Researcher: A tyrosine on a strand stands out at this site on Protein MTH_1184, from Methanothermobacter thermautotrophicus, offering a partner both its ring and its backbone.

The target is: MYIIFRCDCGRALYSREGAKTRKCVCGRTVNVKDRRIFGRADDFEEASELVRKLQEEKYGSCHFTNPSKRE

The starting minibinder is: SLRALRALVRHQRRRLRQINDPRIRRLLRKLEAESSVDRQIIIIMRLLARNRGPGYLVLMDEFANNLQEMPGISEAEADRYMDLMIRIVRENQ

The two are predicted to dock like this:
């Protein structure tokens, strides 16, 4: 079982339940048990998918001004 | 350990291919030609840190999480690679 949570920098992270810390690419070490849980997953592939969805919602890649191909 | 790191690299290559960005196709071939898994991981880190866009940001987070959670990667290995990744990301801001 995996849990999904956020770093203070806004990046989405996941870890196994019971993990104590997780490093973020921003340089922070996140204490897992102090974090609000945004989702749960049965395996790491599902966890990665949830992280991807959270980050796509945050960055709004489809909703912002993409380099237009409309011509 | 080495087997797990190779599996991580193979998974990440597949994910990068799914972006379907012609700018990275040469780098993906270079990645396949590299025999050292340590260098392959560094190439992936630099690729993710140097490219802008939501897809690369998503894969950066995915790669960092998988480094720390994929079965067969030791805590010591994950710590070493994460410290390196943090440095590479900082250098390419």
């Amino acid at each position: 079982m995996y849990i999904i949570f956020r770093c203070d920098c806004g990046r989405a992270l996941y870890s196994r339940e019971g993990a104590k810390t997780r490093k973020c690419v921003c340089g922070r070490t996140v204490n897992v048990k102090d974090r609000r849980i945004f989702g749960r997953a049965d395996d790491f592939e599902e966890a990665s998918e949830l992280v991807r969805k959270l980050q796509e919602e945050k960055y709004g890649s489809c909703h912002f001004t993409n380099p237009s191909k409309r011509e | 350990s080495l087997r797990a790191l190779r599996a991580l690299v193979r998974h990440q290559r597949r994910r990068l291919r799914q972006i379907n960005d012609p700018r990275i196709r040469r780098l993906l071939r270079k990645l396949e030609a590299e025999s050292s898994v340590d260098r392959q991981i560094i190439i992936i880190m630099r690729l993710l840190a140097r490219n802008r866009g939501p897809g690369y940001l998503v894969l950066m987070d995915e790669f960092a999480n998988n480094l720390q959670e994929m079965p067969g990667i030791s805590e010591a290995e994950a710590d070493r690679y994460m410290d390196l990744m943090i440095r590479i990301v900082r250098e390419n801001q």

Modeller: All the structures and effects here are computed, with predicted complexes judged at their interface and nothing measured. Binder helix 4 initially lies against that tyrosine, target Y14, while helix 5 covers target K23 and V25.

Researcher: Each candidate alters the running best binder. What does I86->L in helix 5 do?

Modeller: Predicted affinity decreases. Leucine still touches target V25 and G27 and adds K23, but binder M85 leaves V25. The different branching may disturb neighbouring packing.

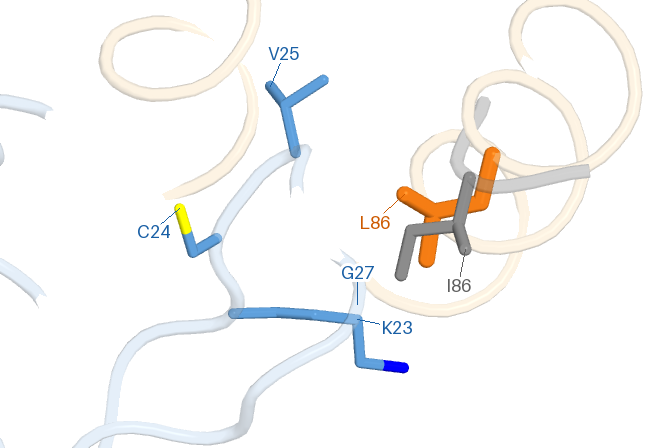
I86->L beside target K23, V25 and G27, with the old side chain gray, the new orange and target residues blue. Dashes in these pictures mark polar contacts in a single prediction; the description keeps to bonds found in a majority of the models.

Researcher: And E62->T/P71->E/I86->M, spanning helices 4 and 5?

Modeller: That candidate is inferior by the score. Threonine meets target S48 and V51, glutamate pairs with R16, and methionine keeps isoleucine's partners. However, binder M70 loses target F44 and binder D83 loses its salt bridge, possibly outweighing those gains.

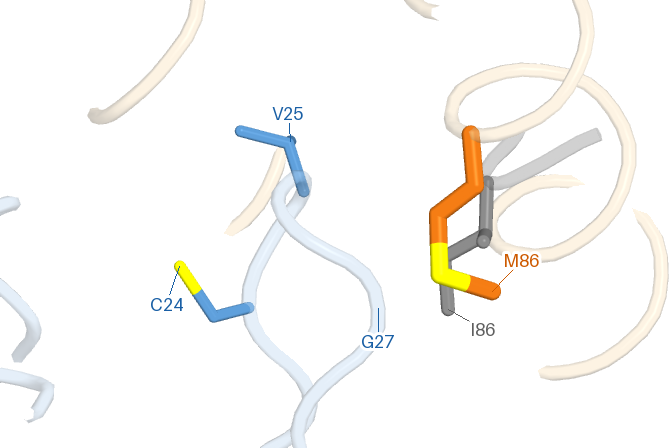
I86->M near target C24, V25 and G27.

Researcher: What about A64->F in helix 4?

Modeller: It is predicted to diminish binding. Alanine only grazes target V25, whereas phenylalanine covers K23, C24 and V25. Binder M85 again loses V25, so the ring may displace useful packing.

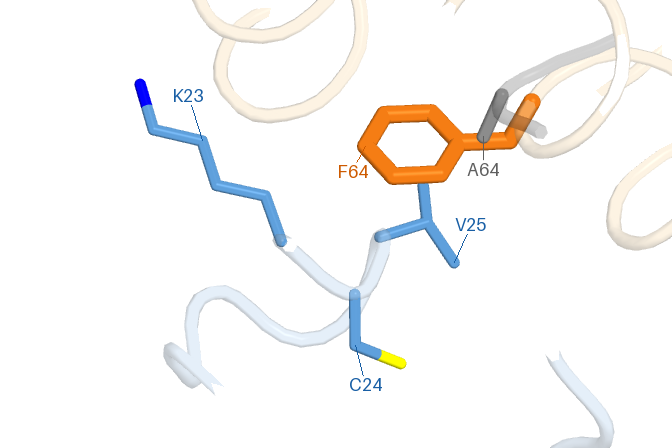
A64->F with target K23, C24 and V25.

Researcher: How does V58->T/N65->I/E69->H fare, along the same helix?

Modeller: Predicted affinity decreases sharply, and no reliable bound arrangement emerges. Originally, valine touches target R52, asparagine hydrogen-bonds to the A12 and Y14 backbone, and glutamate pairs with R16 and R22. Losing those polar interactions is a plausible cause, though no swap is isolated.

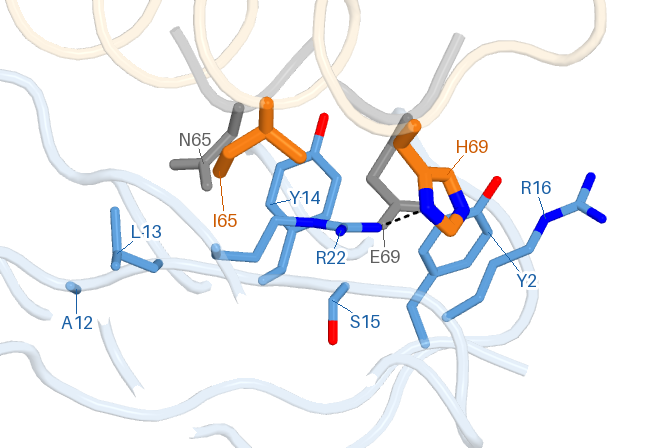
N65->I/E69->H with target A12, Y14, R16 and R22.

Researcher: What happens with M70->F, in the loop after helix 4?

Modeller: Predicted affinity increases, making this the running best. Both side chains contact target F44, but an aromatic partner may fit that ring better. Binder H11 also reaches F44, and binder D21 and I24 reach target F64.

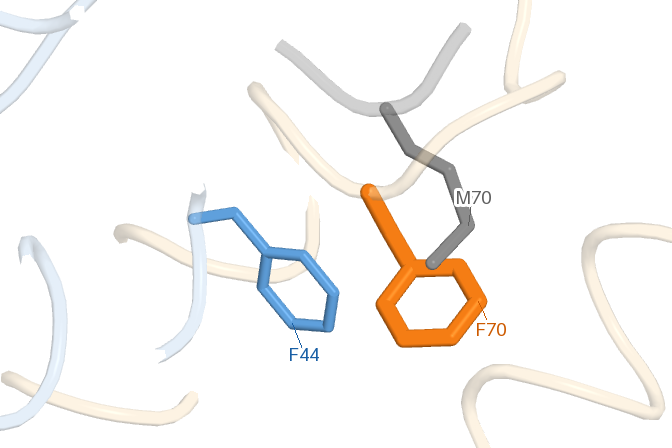
M70->F beside target F44.

Researcher: And E62->Q/N66->M/R90->N, in helices 4 and 5?

Modeller: This is superior by the score, and all three carry forward. Glutamine trades a salt bridge with target R52 for a hydrogen bond to the S48 backbone and packing against S48 and V51. Methionine adds nonpolar contact with target F44, while its backbone maintains a hydrogen bond to Y14. Position 90 loses a marginal contact. The credit cannot be divided.

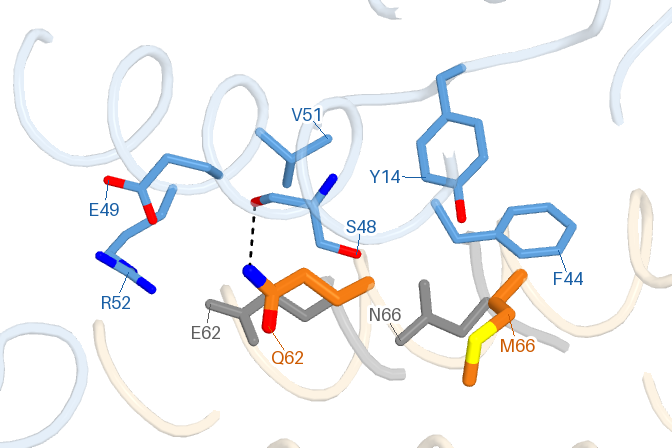
E62->Q/N66->M among target Y14, F44, S48 and R52.

Researcher: What does H11->D do in helix 1?

Modeller: Predicted affinity decreases. Histidine only brushes target F44 and E45 here, and aspartate puts a negative charge beside E45. Repulsion probably contributes, despite new salt bridges from binder R15.

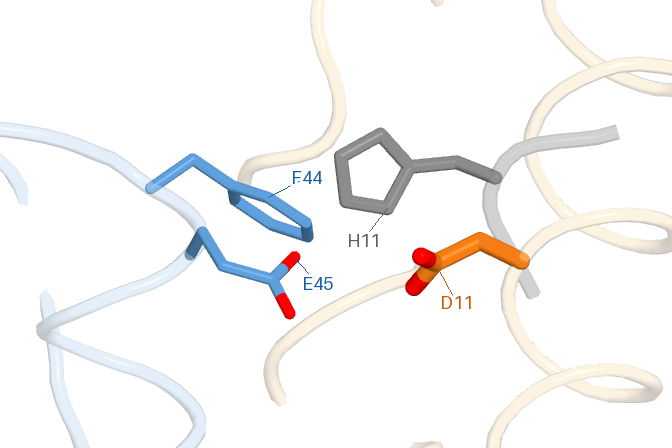
H11->D near target F44 and E45.

Researcher: How about E69->Q, at the end of helix 4?

Modeller: The swap is predicted to diminish binding. Glutamine keeps the hydrogen bond to the target R16 backbone, but the salt bridge with R22 becomes a hydrogen bond. Since the shapes are similar, the charge seems to matter.

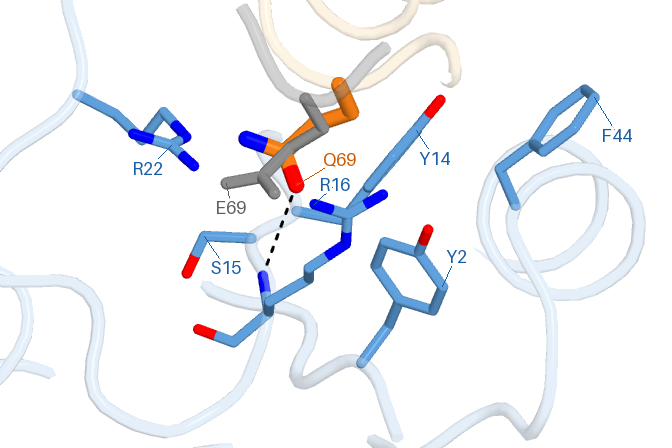
E69->Q with target Y14, R16 and R22.

Researcher: And I43->L/D83->N/N90->R, in helices 3 and 5?

Modeller: Together they are predicted to boost binding, and they join the running best. Position 43 stays off the interface, asparagine replaces a salt bridge to target K23 with a hydrogen bond, and the restored arginine skims C26 and G27. These contacts don't explain the gain.

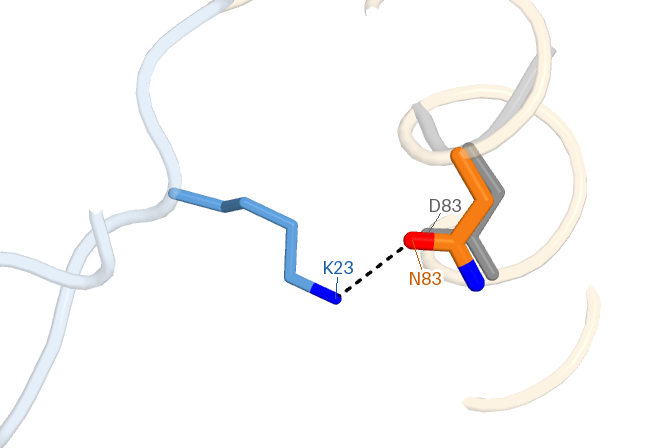
D83->N beside target K23.

Researcher: What comes of M66->I in helix 4?

Modeller: Predicted affinity is essentially unchanged, so methionine stays. Isoleucine preserves both the backbone hydrogen bond to target Y14 and the contact with F44, suggesting that either nonpolar side chain serves.

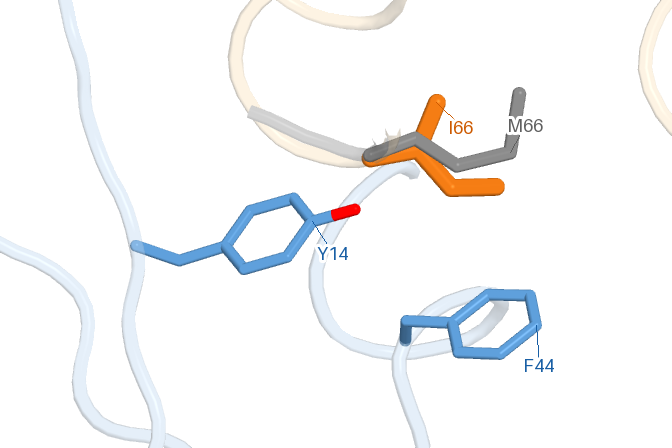
M66->I with target Y14 and F44.

Researcher: And Y56->M/D61->E/M66->W, all in that helix?

Modeller: By the score, it is inferior. Position 56 keeps target F64, and tryptophan keeps F44, exchanging the bond to Y14 for one to S48. The longer acid at 61 gains target Q55 but loses its salt bridge with R11. Either lost interaction could contribute.

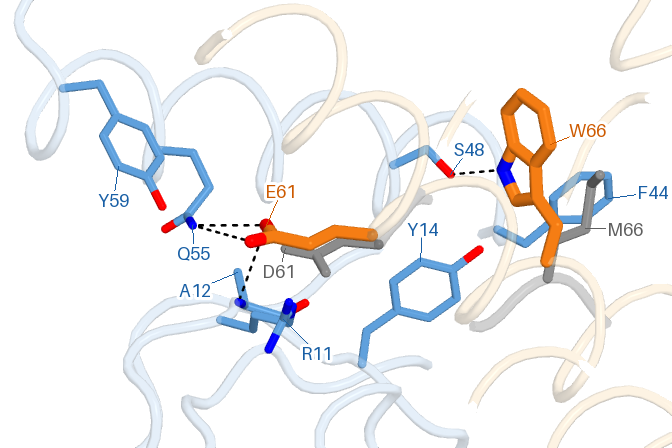
D61->E/M66->W among target R11, Y14, F44, S48 and Q55.

Researcher: What about L48->F/Q62->E/F70->M, which includes a helix 3 swap?

Modeller: Predicted affinity decreases. Position 48 makes no lasting contact either way, while methionine at 70 loses target F44. Glutamate pairs with target R52 but gives up the S48 backbone bond, and binder R15 now sits near the likewise positive R52. The two reversions are the likelier causes.

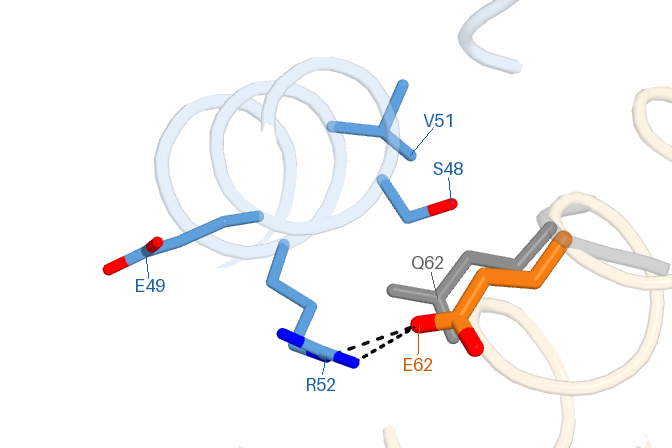
Q62->E near target S48, V51 and R52.

Researcher: Does K30->R in helix 2 change anything?

Modeller: It is about level by the score, and lysine stays. Neither side chain engages the target steadily, and the charge is conserved.

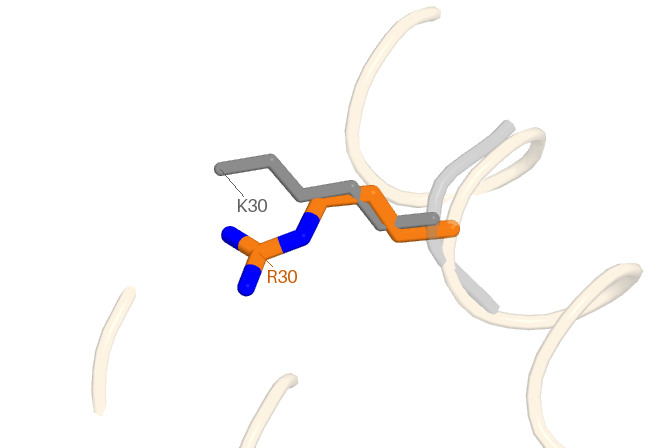
K30->R, with no target residue close enough to draw.

Researcher: How does Q62->E/M66->N/M85->F do, across helices 4 and 5?

Modeller: The combination is predicted to diminish binding. Glutamate again exchanges target S48 for R52, and asparagine bonds to Y14 but loses F44. Phenylalanine keeps methionine's contact with target V25. The lost contacts suggest trouble in helix 4.

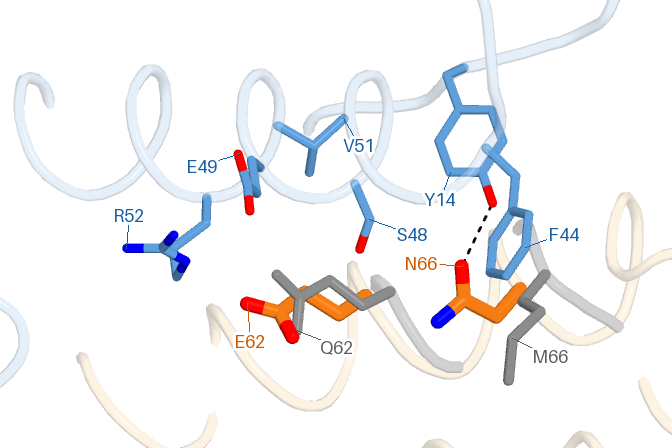
Q62->E/M66->N with target Y14, F44, S48 and R52.

Researcher: And M85->F alone?

Modeller: Predicted affinity increases, giving a new running best. Target V25 remains the partner, perhaps covered better by a broad, rigid ring. This also points to the swaps at 62 and 66, taken together, as the previous candidate's weakness.

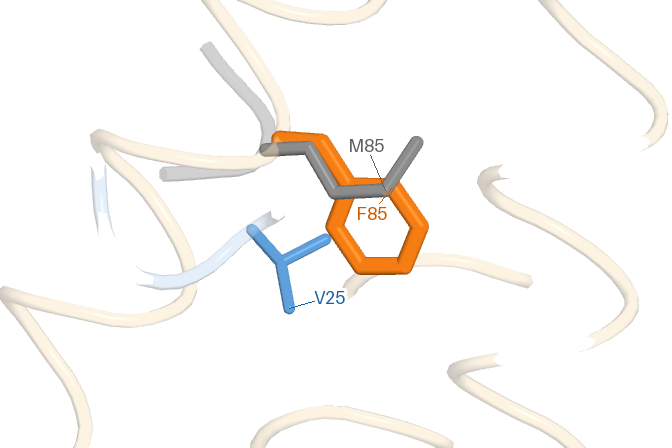
M85->F beside target V25.

Researcher: What of H11->R/Q62->E/M66->D, in helices 1 and 4?

Modeller: It is far inferior by the score. Arginine keeps target F44 but loses histidine's hydrogen bond to E45, and glutamate again leaves S48 for R52. Aspartate bonds to target Y14 and S48 but abandons F44. Replacing nonpolar packing with a charge there may be especially costly.

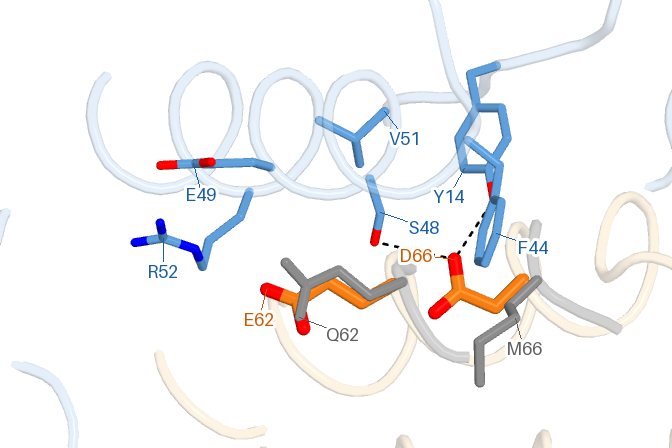
Q62->E/M66->D among target Y14, F44, S48 and R52.

Researcher: And D21->L/R23->W/D61->E, in a loop, helix 2 and helix 4?

Modeller: Predicted affinity decreases greatly. Leucine retains target F64, and tryptophan reaches target T65, N66 and P67, where arginine has no stable contact. Glutamate at 61 again loses the salt bridge to target R11, a recurring suspect, although this swap never appears alone.

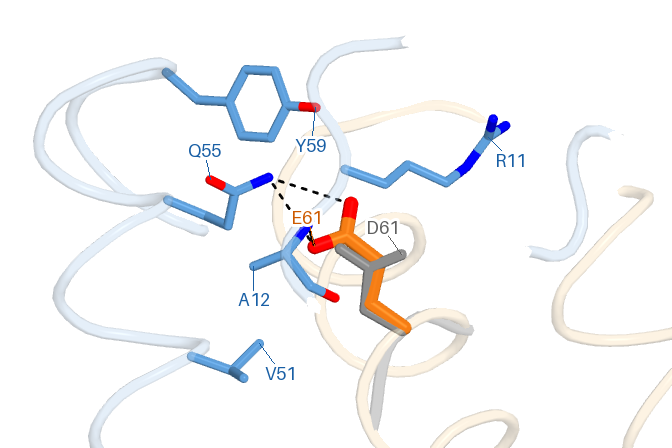
D61->E with target R11, A12 and Q55.

Researcher: What does I24->W/Q68->V/M82->Y do, in helices 2, 4 and 5?

Modeller: It is predicted to diminish binding severely, and the binder's placement becomes uncertain. Beforehand, isoleucine touches target F64, glutamine hydrogen-bonds to R22 and the K23 backbone, and methionine rests on K23 and V25. Valine's side chain cannot make those bonds, and the larger rings may crowd the interface, but both explanations are inferences.

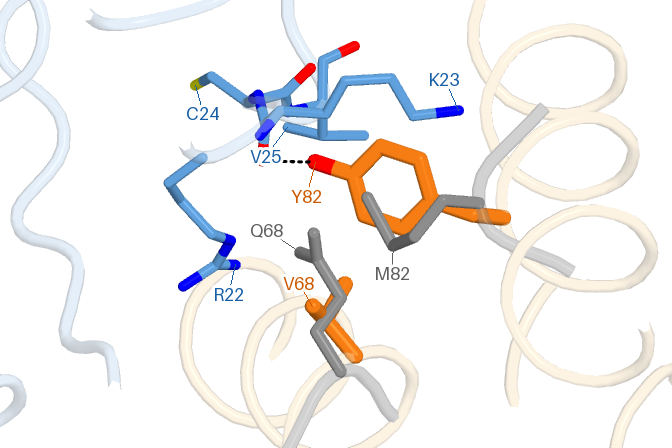
Q68->V/M82->Y near target R22, K23 and V25.

Researcher: Which design is best overall?

Modeller: The one carrying I43->L/E62->Q/N66->M/M70->F/D83->N/M85->F, which is far superior to the start by the score and has a confidently predicted interface.

Its sequence is: SLRALRALVRHQRRRLRQINDPRIRRLLRKLEAESSVDRQIILIMRLLARNRGPGYLVLMDQFANMLQEFPGISEAEADRYMNLFIRIVRENQ

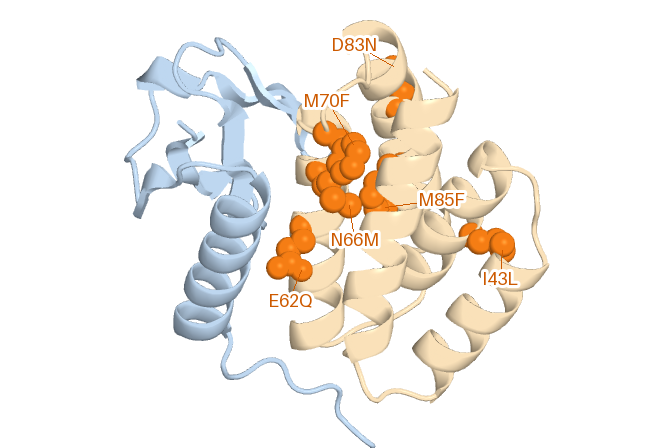
The final complex, with the target pale blue, the binder pale orange and side chains differing from the start as orange spheres.

Researcher: So what does this target want from a binder?

Modeller: The predictions favor a helix 4 with well-placed polar groups. Binder D61 pairs with target R11, and binder E69 with target R16 and R22. Amides at binder 62, 65 and 68 hydrogen-bond to the target backbone, though the evidence for them and for D61 comes from combined swaps.

Around these, the predictions favor nonpolar packing: methionine or isoleucine at binder 66 and phenylalanine at 70 against target F44, and phenylalanine at binder 85 with isoleucine at 86 against target V25. They disfavor neutralizing binder E69, an aspartate at 11 beside target E45, and phenylalanine at binder 64. Less certainly, they argue against lengthening the acid at 61, charging 62, putting short polar residues at 66, or removing the amides at 65 and 68.